Interviewer: The target is a bacterial HTH cro/C1-type domain-containing protein: MKNSIKVERARHDLTQEALAERLGVSRQTINSMEKGKYVPSTVLALKLADVFGVGVEALFALEESDWQKG

The starting antibody Fv, numbered sequentially along each chain, is: VH: QVQLVQSGAEVKKPGASVKVSCKASGYTSTRIAINWMRQAPGQGLEWMGWINKWLRIITYADKFQGRVTFTLDTSISTAYMELSRLRSDDTAVYYCARQDFGGRSQALDYWGQGTLVTVSS VL: DVVMTQSPLSLPVTLGQPASISCRSSQSLVRLNGINYLHWYLQKPGQSPQLLIYLASNRASGVPDRFSGSGSGTDFTLKISRVEAEDVGVYYCMQIAHKPYTFGQGTKLEIK

Structure prediction before any mutation:
Amino acid sequence: MKNSIKVERARHDLTQEALAERLGVSRQTINSMEKGKYVPSTVLALKLADVFGVGVEALFALEESDWQKG
Amino acid sequence: QVQLVQSGAEVKKPGASVKVSCKASGYTSTRIAINWMRQAPGQGLEWMGWINKWLRIITYADKFQGRVTFTLDTSISTAYMELSRLRSDDTAVYYCARQDFGGRSQALDYWGQGTLVTVSS
Amino acid sequence: DVVMTQSPLSLPVTLGQPASISCRSSQSLVRLNGINYLHWYLQKPGQSPQLLIYLASNRASGVPDRFSGSGSGTDFTLKISRVEAEDVGVYYCMQIAHKPYTFGQGTKLEIK
């Protein structure tokens, strides 16, 4: 799954720490999501979208590999 | 009905400061930012920066860094822009505009009427 | 800074004829899922700018359907299918994909 969390965070002039504080997660969680190492829960994804004032599709896009799960 | 009403025209001498107010009415959304633009006579639009209420972030365009200050007085729904050390090329119409994130457009959908600031010796 | 370049800068049009305005950005404005962070504004004589099109192709509330926006990435177009006298003014594209936000130079539409 692709994400543009880093891009949207920059568009809002937010640091990773500031975003983490607002979402109630660690800065390391934000960093892991931005690097694609952690896929957020539905609730966390919706919270991210709400913080940025965008739809969830502005932050996440499916990749072909996301359909090939065993 | 959303409305932004700005303070009246100002005439200033070089070296002075000006403070323009922008009073918002007709909405209660917390997902807004107030943006400031200016337009010199016969010229296009220039973004000066924003104050984002719900993220509590202020950003100034580099050109204005160190000369401009944005503030909010939420008790009277009023944003302020103060520009210091004025010079003749600061003569322009100054606009505030609402940027709405709650509607997902992120557009500057409502603009104040503009405030002419004239800087002359 | 992202440079927004409009063409033409002056657009004389006969009433009832179509008009087309181009806007090109020095950097891509498209994001995930085809979302383009570009808006169009009209500044009528003596007025503040008013929103026409948001996110490249969506008409703002109260904007007539003779206005349409299209394009993606770096190339965008505003079209007016039949120009009316009330359409006179200066048209600006604006990008919000990158800070600082930047505007095109403006296109002055006038009735010839």

Designer: Every structure and binding effect here is a computed prediction rather than a measurement.

Interviewer: Does heavy Leu55→Trp with light Lys99→His compromise recognition of the target?

Designer: No, predicted recognition is about the same, so the starting design remains our template. Heavy Trp55 keeps leucine's contacts with target His12 and Arg22, hydrogen-bonds to His12 and reaches Leu14 and Val51. Light His99 trades a salt bridge to target Asp13 for a hydrogen bond and loses a bond to the Arg11 backbone. Gains and losses may cancel.

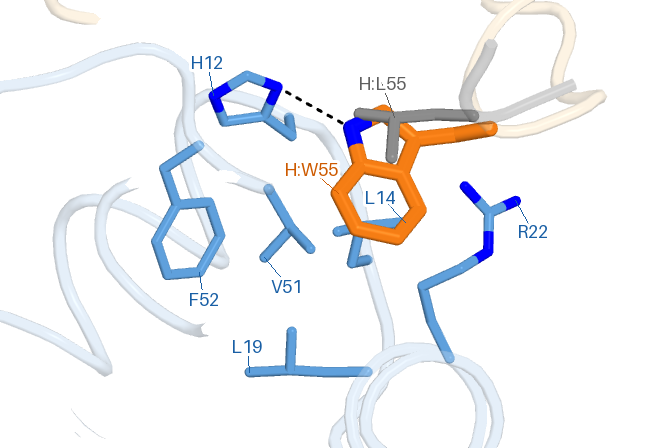
Heavy Leu55→Trp, old side chain gray and new orange, with target residues including His12, Leu14 and Arg22 in blue. Throughout, dashed lines are the polar contacts of just the one model drawn; some don't hold up in repeat predictions, and the text doesn't count them.

Interviewer: Would heavy Asn52→Lys hurt the binder's grip?

Designer: No, binding is expected to hold steady, and the template stays. Asparagine has no stable contact, whereas lysine hydrogen-bonds to target His12. However, heavy Trp50 loses its hydrogen bond to target Asp13, perhaps offsetting that.

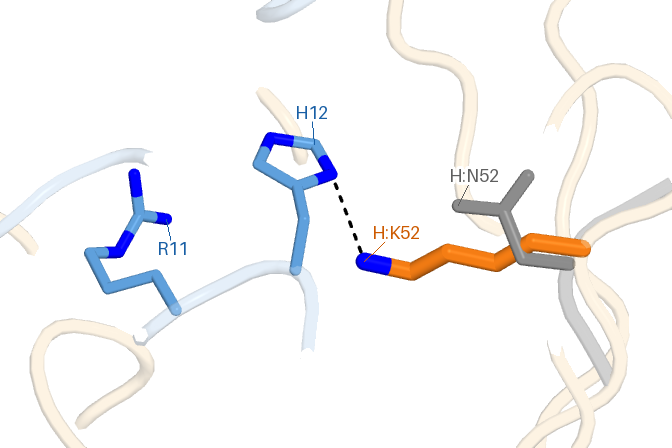
Heavy Asn52→Lys beside target Arg11 and His12.

Interviewer: What's the verdict on heavy Leu55→Asp with heavy Arg104→Ile?

Designer: Unfavorable: much weaker predicted binding. In the template, heavy Leu55 rests against target His12 and Arg22, and heavy Arg104 against target Gly53 and Val54. The variant has no reliable pose. Burying aspartate's charge may be costly, but either edit could be responsible.

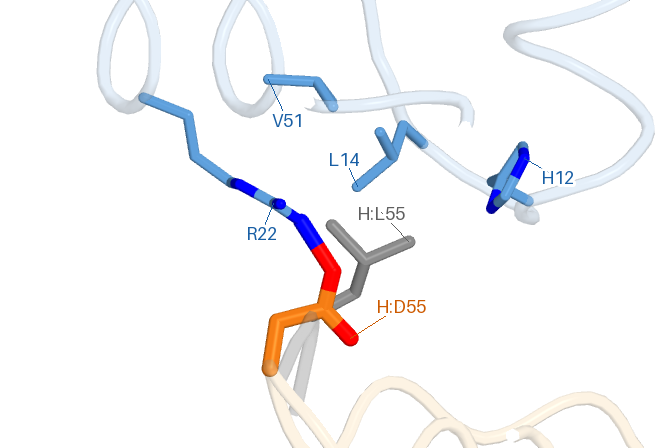
Heavy Leu55→Asp near target His12, Leu14 and Arg22.

Interviewer: Does light Leu32→Gly with light Ile35→His compromise recognition?

Designer: Yes, severely in the prediction. Light Leu32 nestles between target residues 2–4 and 58–61, while light Ile35 touches target Ala58. The variant's placement is uncertain, plausibly because both hydrophobic side chains are gone.

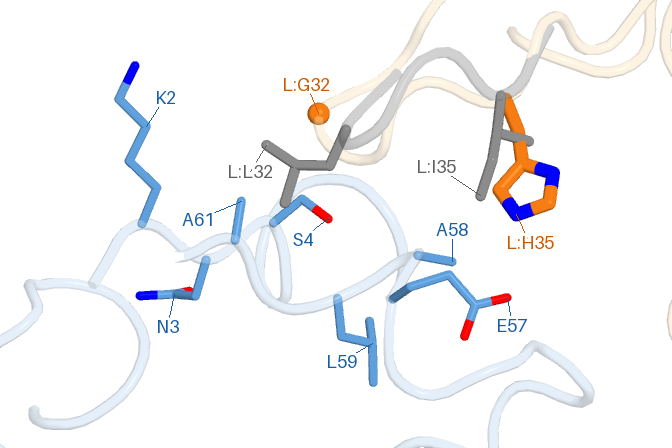
Light Leu32→Gly and Ile35→His, overlaid on the template's pose near target Ser4 and Ala58.

Interviewer: Would light Ile96→Glu hurt the grip?

Designer: Yes, predicted binding weakens greatly. Light Ile96 hydrogen-bonds to target Arg11 through its backbone, so an acidic side chain need not point toward that arginine. With no dependable new pose, the cause is unclear.

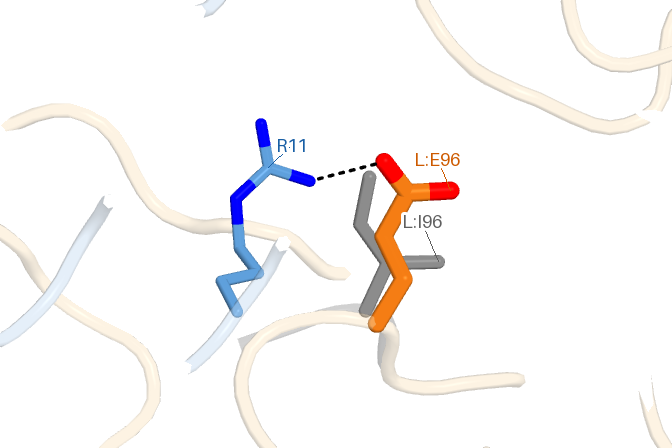
Light Ile96→Glu beside target Arg11.

Interviewer: What's the verdict on light Ala97→Glu?

Designer: Unfavorable: far weaker modeled binding. Alanine only grazes target Arg11, and the variant cannot be placed confidently. There may be too little room for a long, charged side chain.

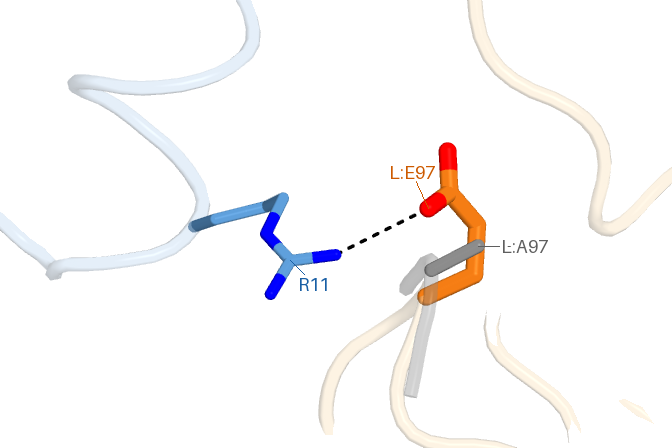
Light Ala97→Glu beside target Arg11.

Interviewer: Does heavy Arg104→Asn compromise recognition?

Designer: No, predicted recognition is essentially unaffected, and the template stays. Asparagine still touches target Val54 but loses arginine's bond to its backbone and the contact with Gly53. Those interactions appear dispensable.

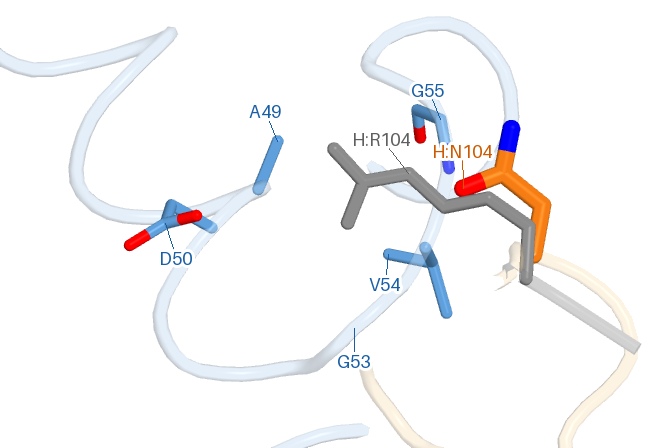
Heavy Arg104→Asn near target Gly53, Val54 and Gly55.

Interviewer: Would heavy Thr59→Asn hurt the grip?

Designer: Yes, it is expected to weaken binding. Threonine both touches and hydrogen-bonds to target Asp13, while the variant lacks a trustworthy pose. Asparagine can also donate hydrogen bonds, but its geometry may fit less well.

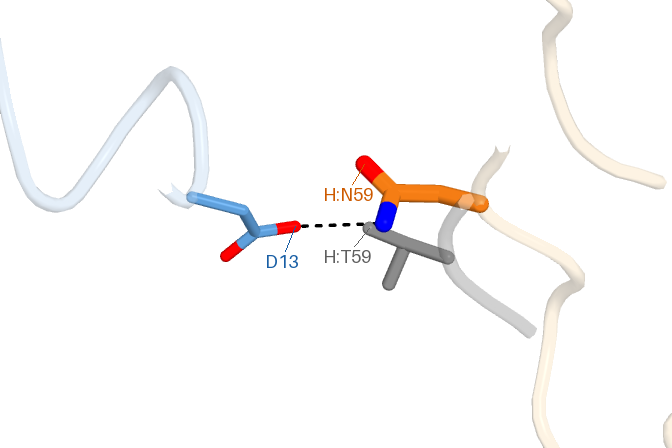
Heavy Thr59→Asn beside target Asp13.

Interviewer: What's the verdict on light Leu32→Asn?

Designer: Unfavorable: weaker predicted binding, with no clear pose. Asparagine is close to leucine in size but polar, which probably suits the patch around target Ala58, Leu59 and Phe60 poorly.

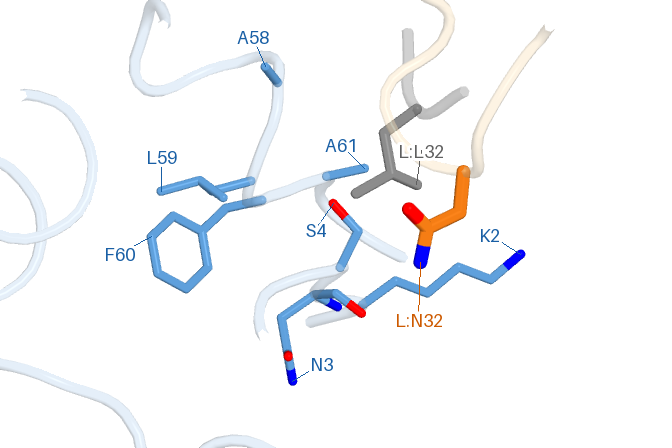
Light Leu32→Asn, overlaid on the template's pose near target Ala58, Leu59 and Phe60.

Interviewer: Does light Leu32→Gln compromise recognition?

Designer: Yes, modeled recognition suffers, and the pose is again uncertain. A longer amide doesn't replace leucine on that patch either, suggesting that polarity matters more than reach.

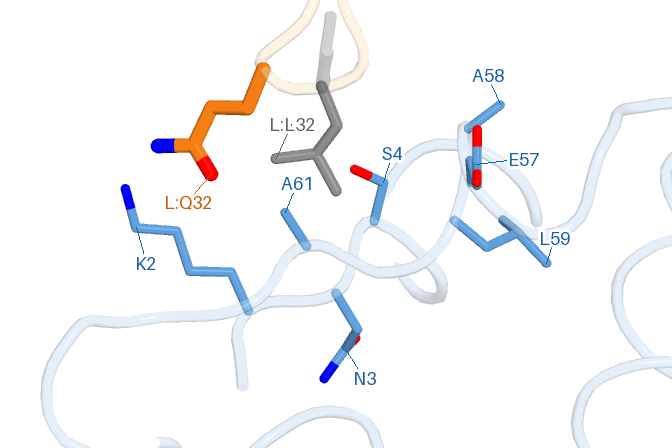
Light Leu32→Gln near target Ser4, Ala58 and Leu59.

Interviewer: Would heavy Phe101→Arg with light Asn33→Asp hurt the grip?

Designer: Yes, predicted binding drops sharply. In the template, heavy Phe101 leans on target His12, and light Asn33 hydrogen-bonds to the backbone of target Glu57 and Phe60. No reliable new pose emerges. Either new charge might be repelled, the arginine by target Arg11 or the aspartate by target Glu57.

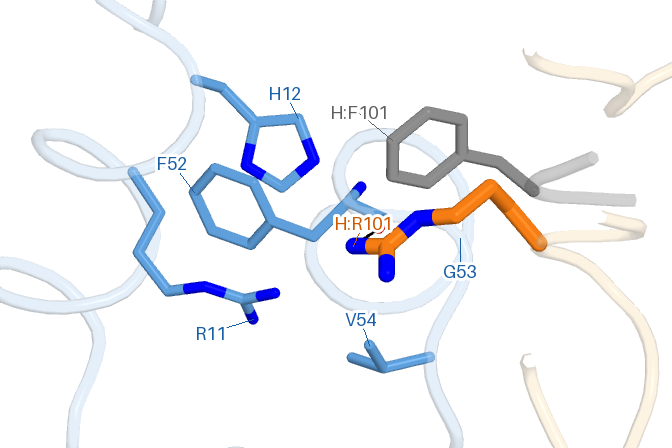
Heavy Phe101→Arg near target Arg11, His12 and Phe52.

Interviewer: What's the verdict on light Leu32→Phe with light Tyr37→His?

Designer: Unfavorable: much weaker computed binding, without a settled pose. Light Tyr37 hydrogen-bonds to target Glu8 and lies against Arg11, and the shorter histidine may not reach them. Phenylalanine could also crowd leucine's site, and this pair cannot separate the effects.

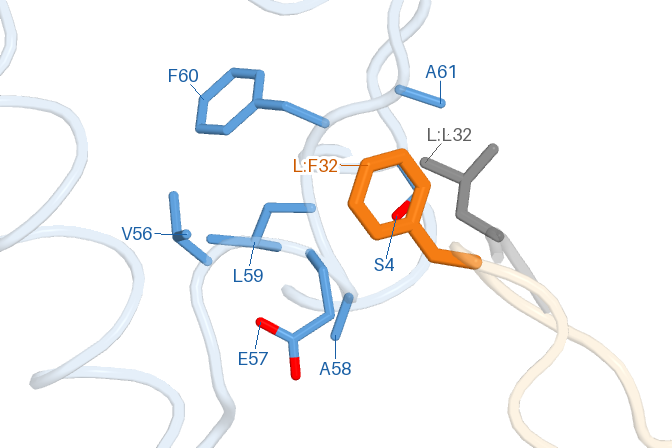
Light Leu32→Phe, overlaid on the template's pose near target Ala58, Leu59 and Phe60.

Interviewer: Does heavy Arg104→Tyr with light Leu32→Phe compromise recognition?

Designer: No, predicted recognition holds, and the template stays. Heavy Tyr104 lies along target Gly53, Val54 and Gly55 without arginine's backbone bond. Light Phe32 keeps all of leucine's contacts, which points to light His37 as the likelier problem in the previous variant.

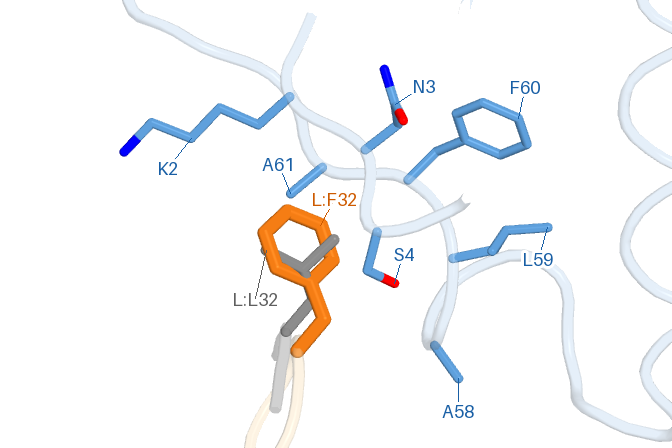
Light Leu32→Phe near target Ser4, Leu59 and Phe60.

Interviewer: Would heavy Ile57→Tyr hurt the grip?

Designer: Yes, binding is predicted to be far weaker. Isoleucine sits against target Asp13 and Leu14, where a broad, rigid ring may not fit. The variant's own contacts are uncertain.

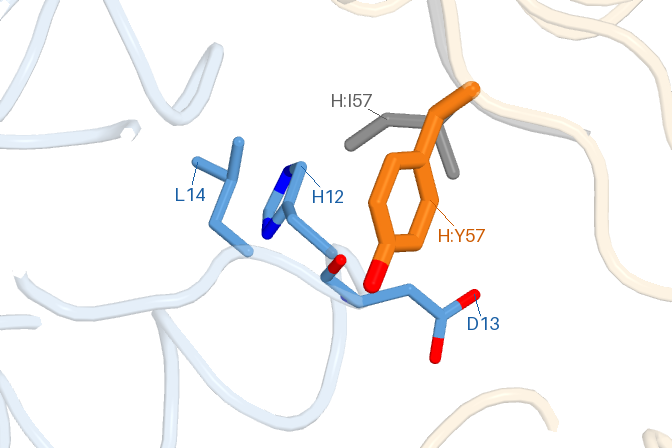
Heavy Ile57→Tyr, overlaid on the template's pose near target Asp13 and Leu14.

Interviewer: What's the verdict on light Arg31→Leu with light Leu32→Ile?

Designer: Indifferent: no real predicted change, so the template stays. Light Leu31 keeps the contact with target Val7 and adds Arg11. Light Ile32 leaves target residues 58–61 and touches only Ser4 and Val7. The new packing may compensate for the old.

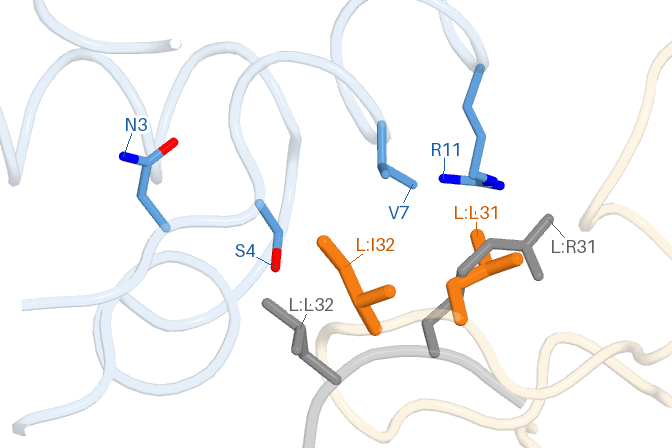
Light Arg31→Leu and Leu32→Ile near target Ser4, Val7 and Arg11, with the template overlaid on the new pose.

Interviewer: Does heavy Asn52→Lys with heavy Ile57→Arg compromise recognition?

Designer: No, predicted recognition improves, and both edits enter the template. Heavy Lys52 again bonds to target His12. Heavy Arg57 keeps isoleucine's packing against target Asp13 and Leu14, adding a salt bridge to Asp13 and a hydrogen bond to its backbone. Lysine alone changes little, so the flexible, positive arginine probably drives the gain, perhaps with lysine's help. Among the losses is light Tyr37's bond to target Glu8.

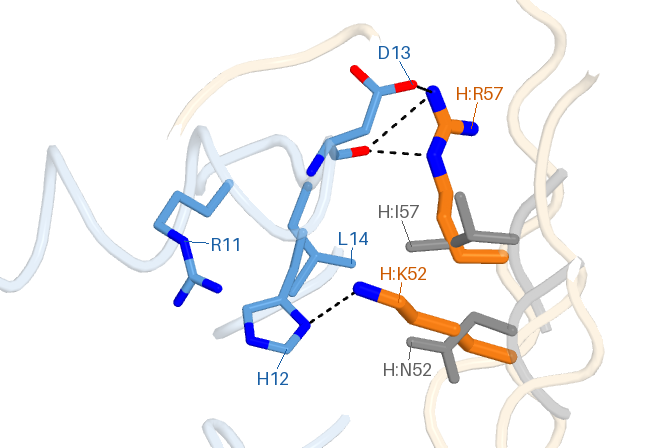
Heavy Asn52→Lys and Ile57→Arg near target His12, Asp13 and Leu14.

Interviewer: Would light Asn33→Gly hurt the grip?

Designer: No, it is predicted to improve it greatly, and it joins the template. Asparagine by now only rests against target Glu57, which glycine scarcely brushes. Meanwhile, light Tyr37 regains its hydrogen bond to target Glu8 and adds one to Arg11. Glycine's flexibility may let the loop settle more favorably.

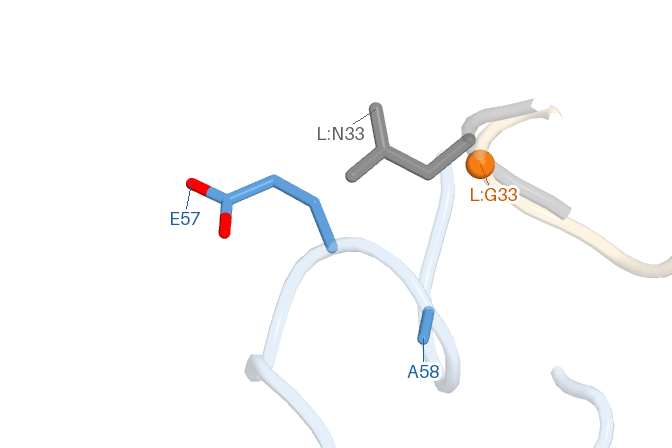
Light Asn33→Gly beside target Glu57 and Ala58.

Interviewer: What's the verdict on light Pro100→Arg?

Designer: Favorable: stronger predicted binding, so it is carried forward. Neither residue makes lasting contact with the target. Heavy Trp50 gains packing against target Asp13 as heavy Thr59 loses it, but the contacts don't explain the improvement.

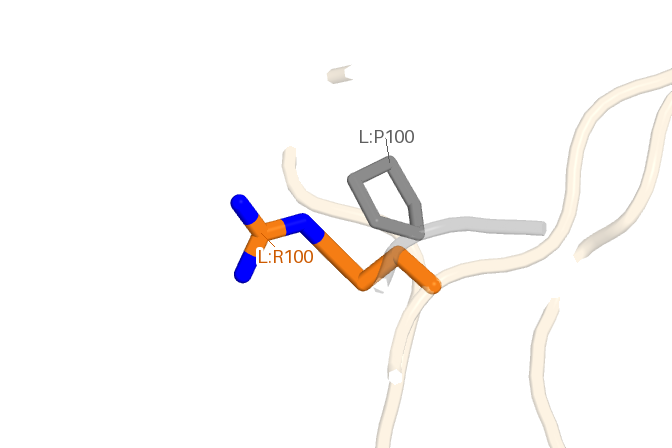
Light Pro100→Arg, with no target residue close enough to show.

Interviewer: Which design comes out best overall?

Designer: The one with heavy Asn52→Lys and Ile57→Arg plus light Asn33→Gly and Pro100→Arg. Its interface is confidently modeled, and its predicted binding is far better than the starting design's: VH: QVQLVQSGAEVKKPGASVKVSCKASGYTSTRIAINWMRQAPGQGLEWMGWIKKWLRRITYADKFQGRVTFTLDTSISTAYMELSRLRSDDTAVYYCARQDFGGRSQALDYWGQGTLVTVSS VL: DVVMTQSPLSLPVTLGQPASISCRSSQSLVRLGGINYLHWYLQKPGQSPQLLIYLASNRASGVPDRFSGSGSGTDFTLKISRVEAEDVGVYYCMQIAHKRYTFGQGTKLEIK

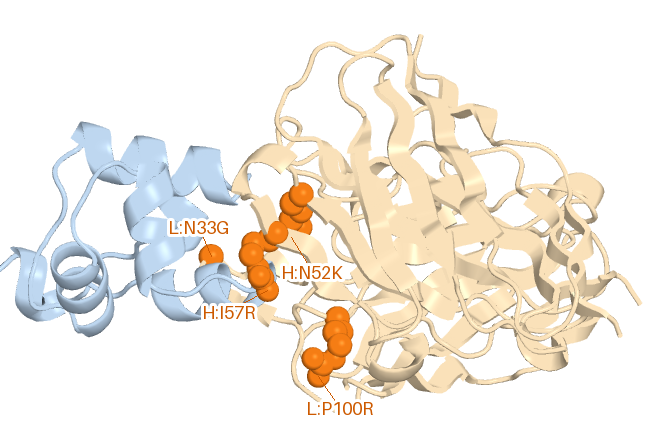
The final complex, with the target pale blue, the binder pale orange and the edited side chains as orange spheres.

Interviewer: What does this target want from a binder?

Designer: The predictions favor surrounding target Arg11, His12 and Asp13. Target Asp13 takes positive partners at heavy 57 and light 99, plus a hydrogen bond from heavy Thr59. Target His12 takes hydrophobic packing from heavy Trp50, Leu55 and Phe101, and a bond from heavy Lys52. Target Arg11 meets heavy Gln106, the backbone of light Ile96, and light Tyr37, which also bonds to target Glu8.

They also favor a hydrophobic side chain at light 32, glycine at light 33 and, for unclear reasons, arginine at light 100, while heavy 104 tolerates asparagine or tyrosine. They argue against amides at light 32, glutamate at light 96 or 97, tyrosine at heavy 57 and asparagine at heavy 59. A complementary charge seems to help only where the side chain can fit and reach its partner.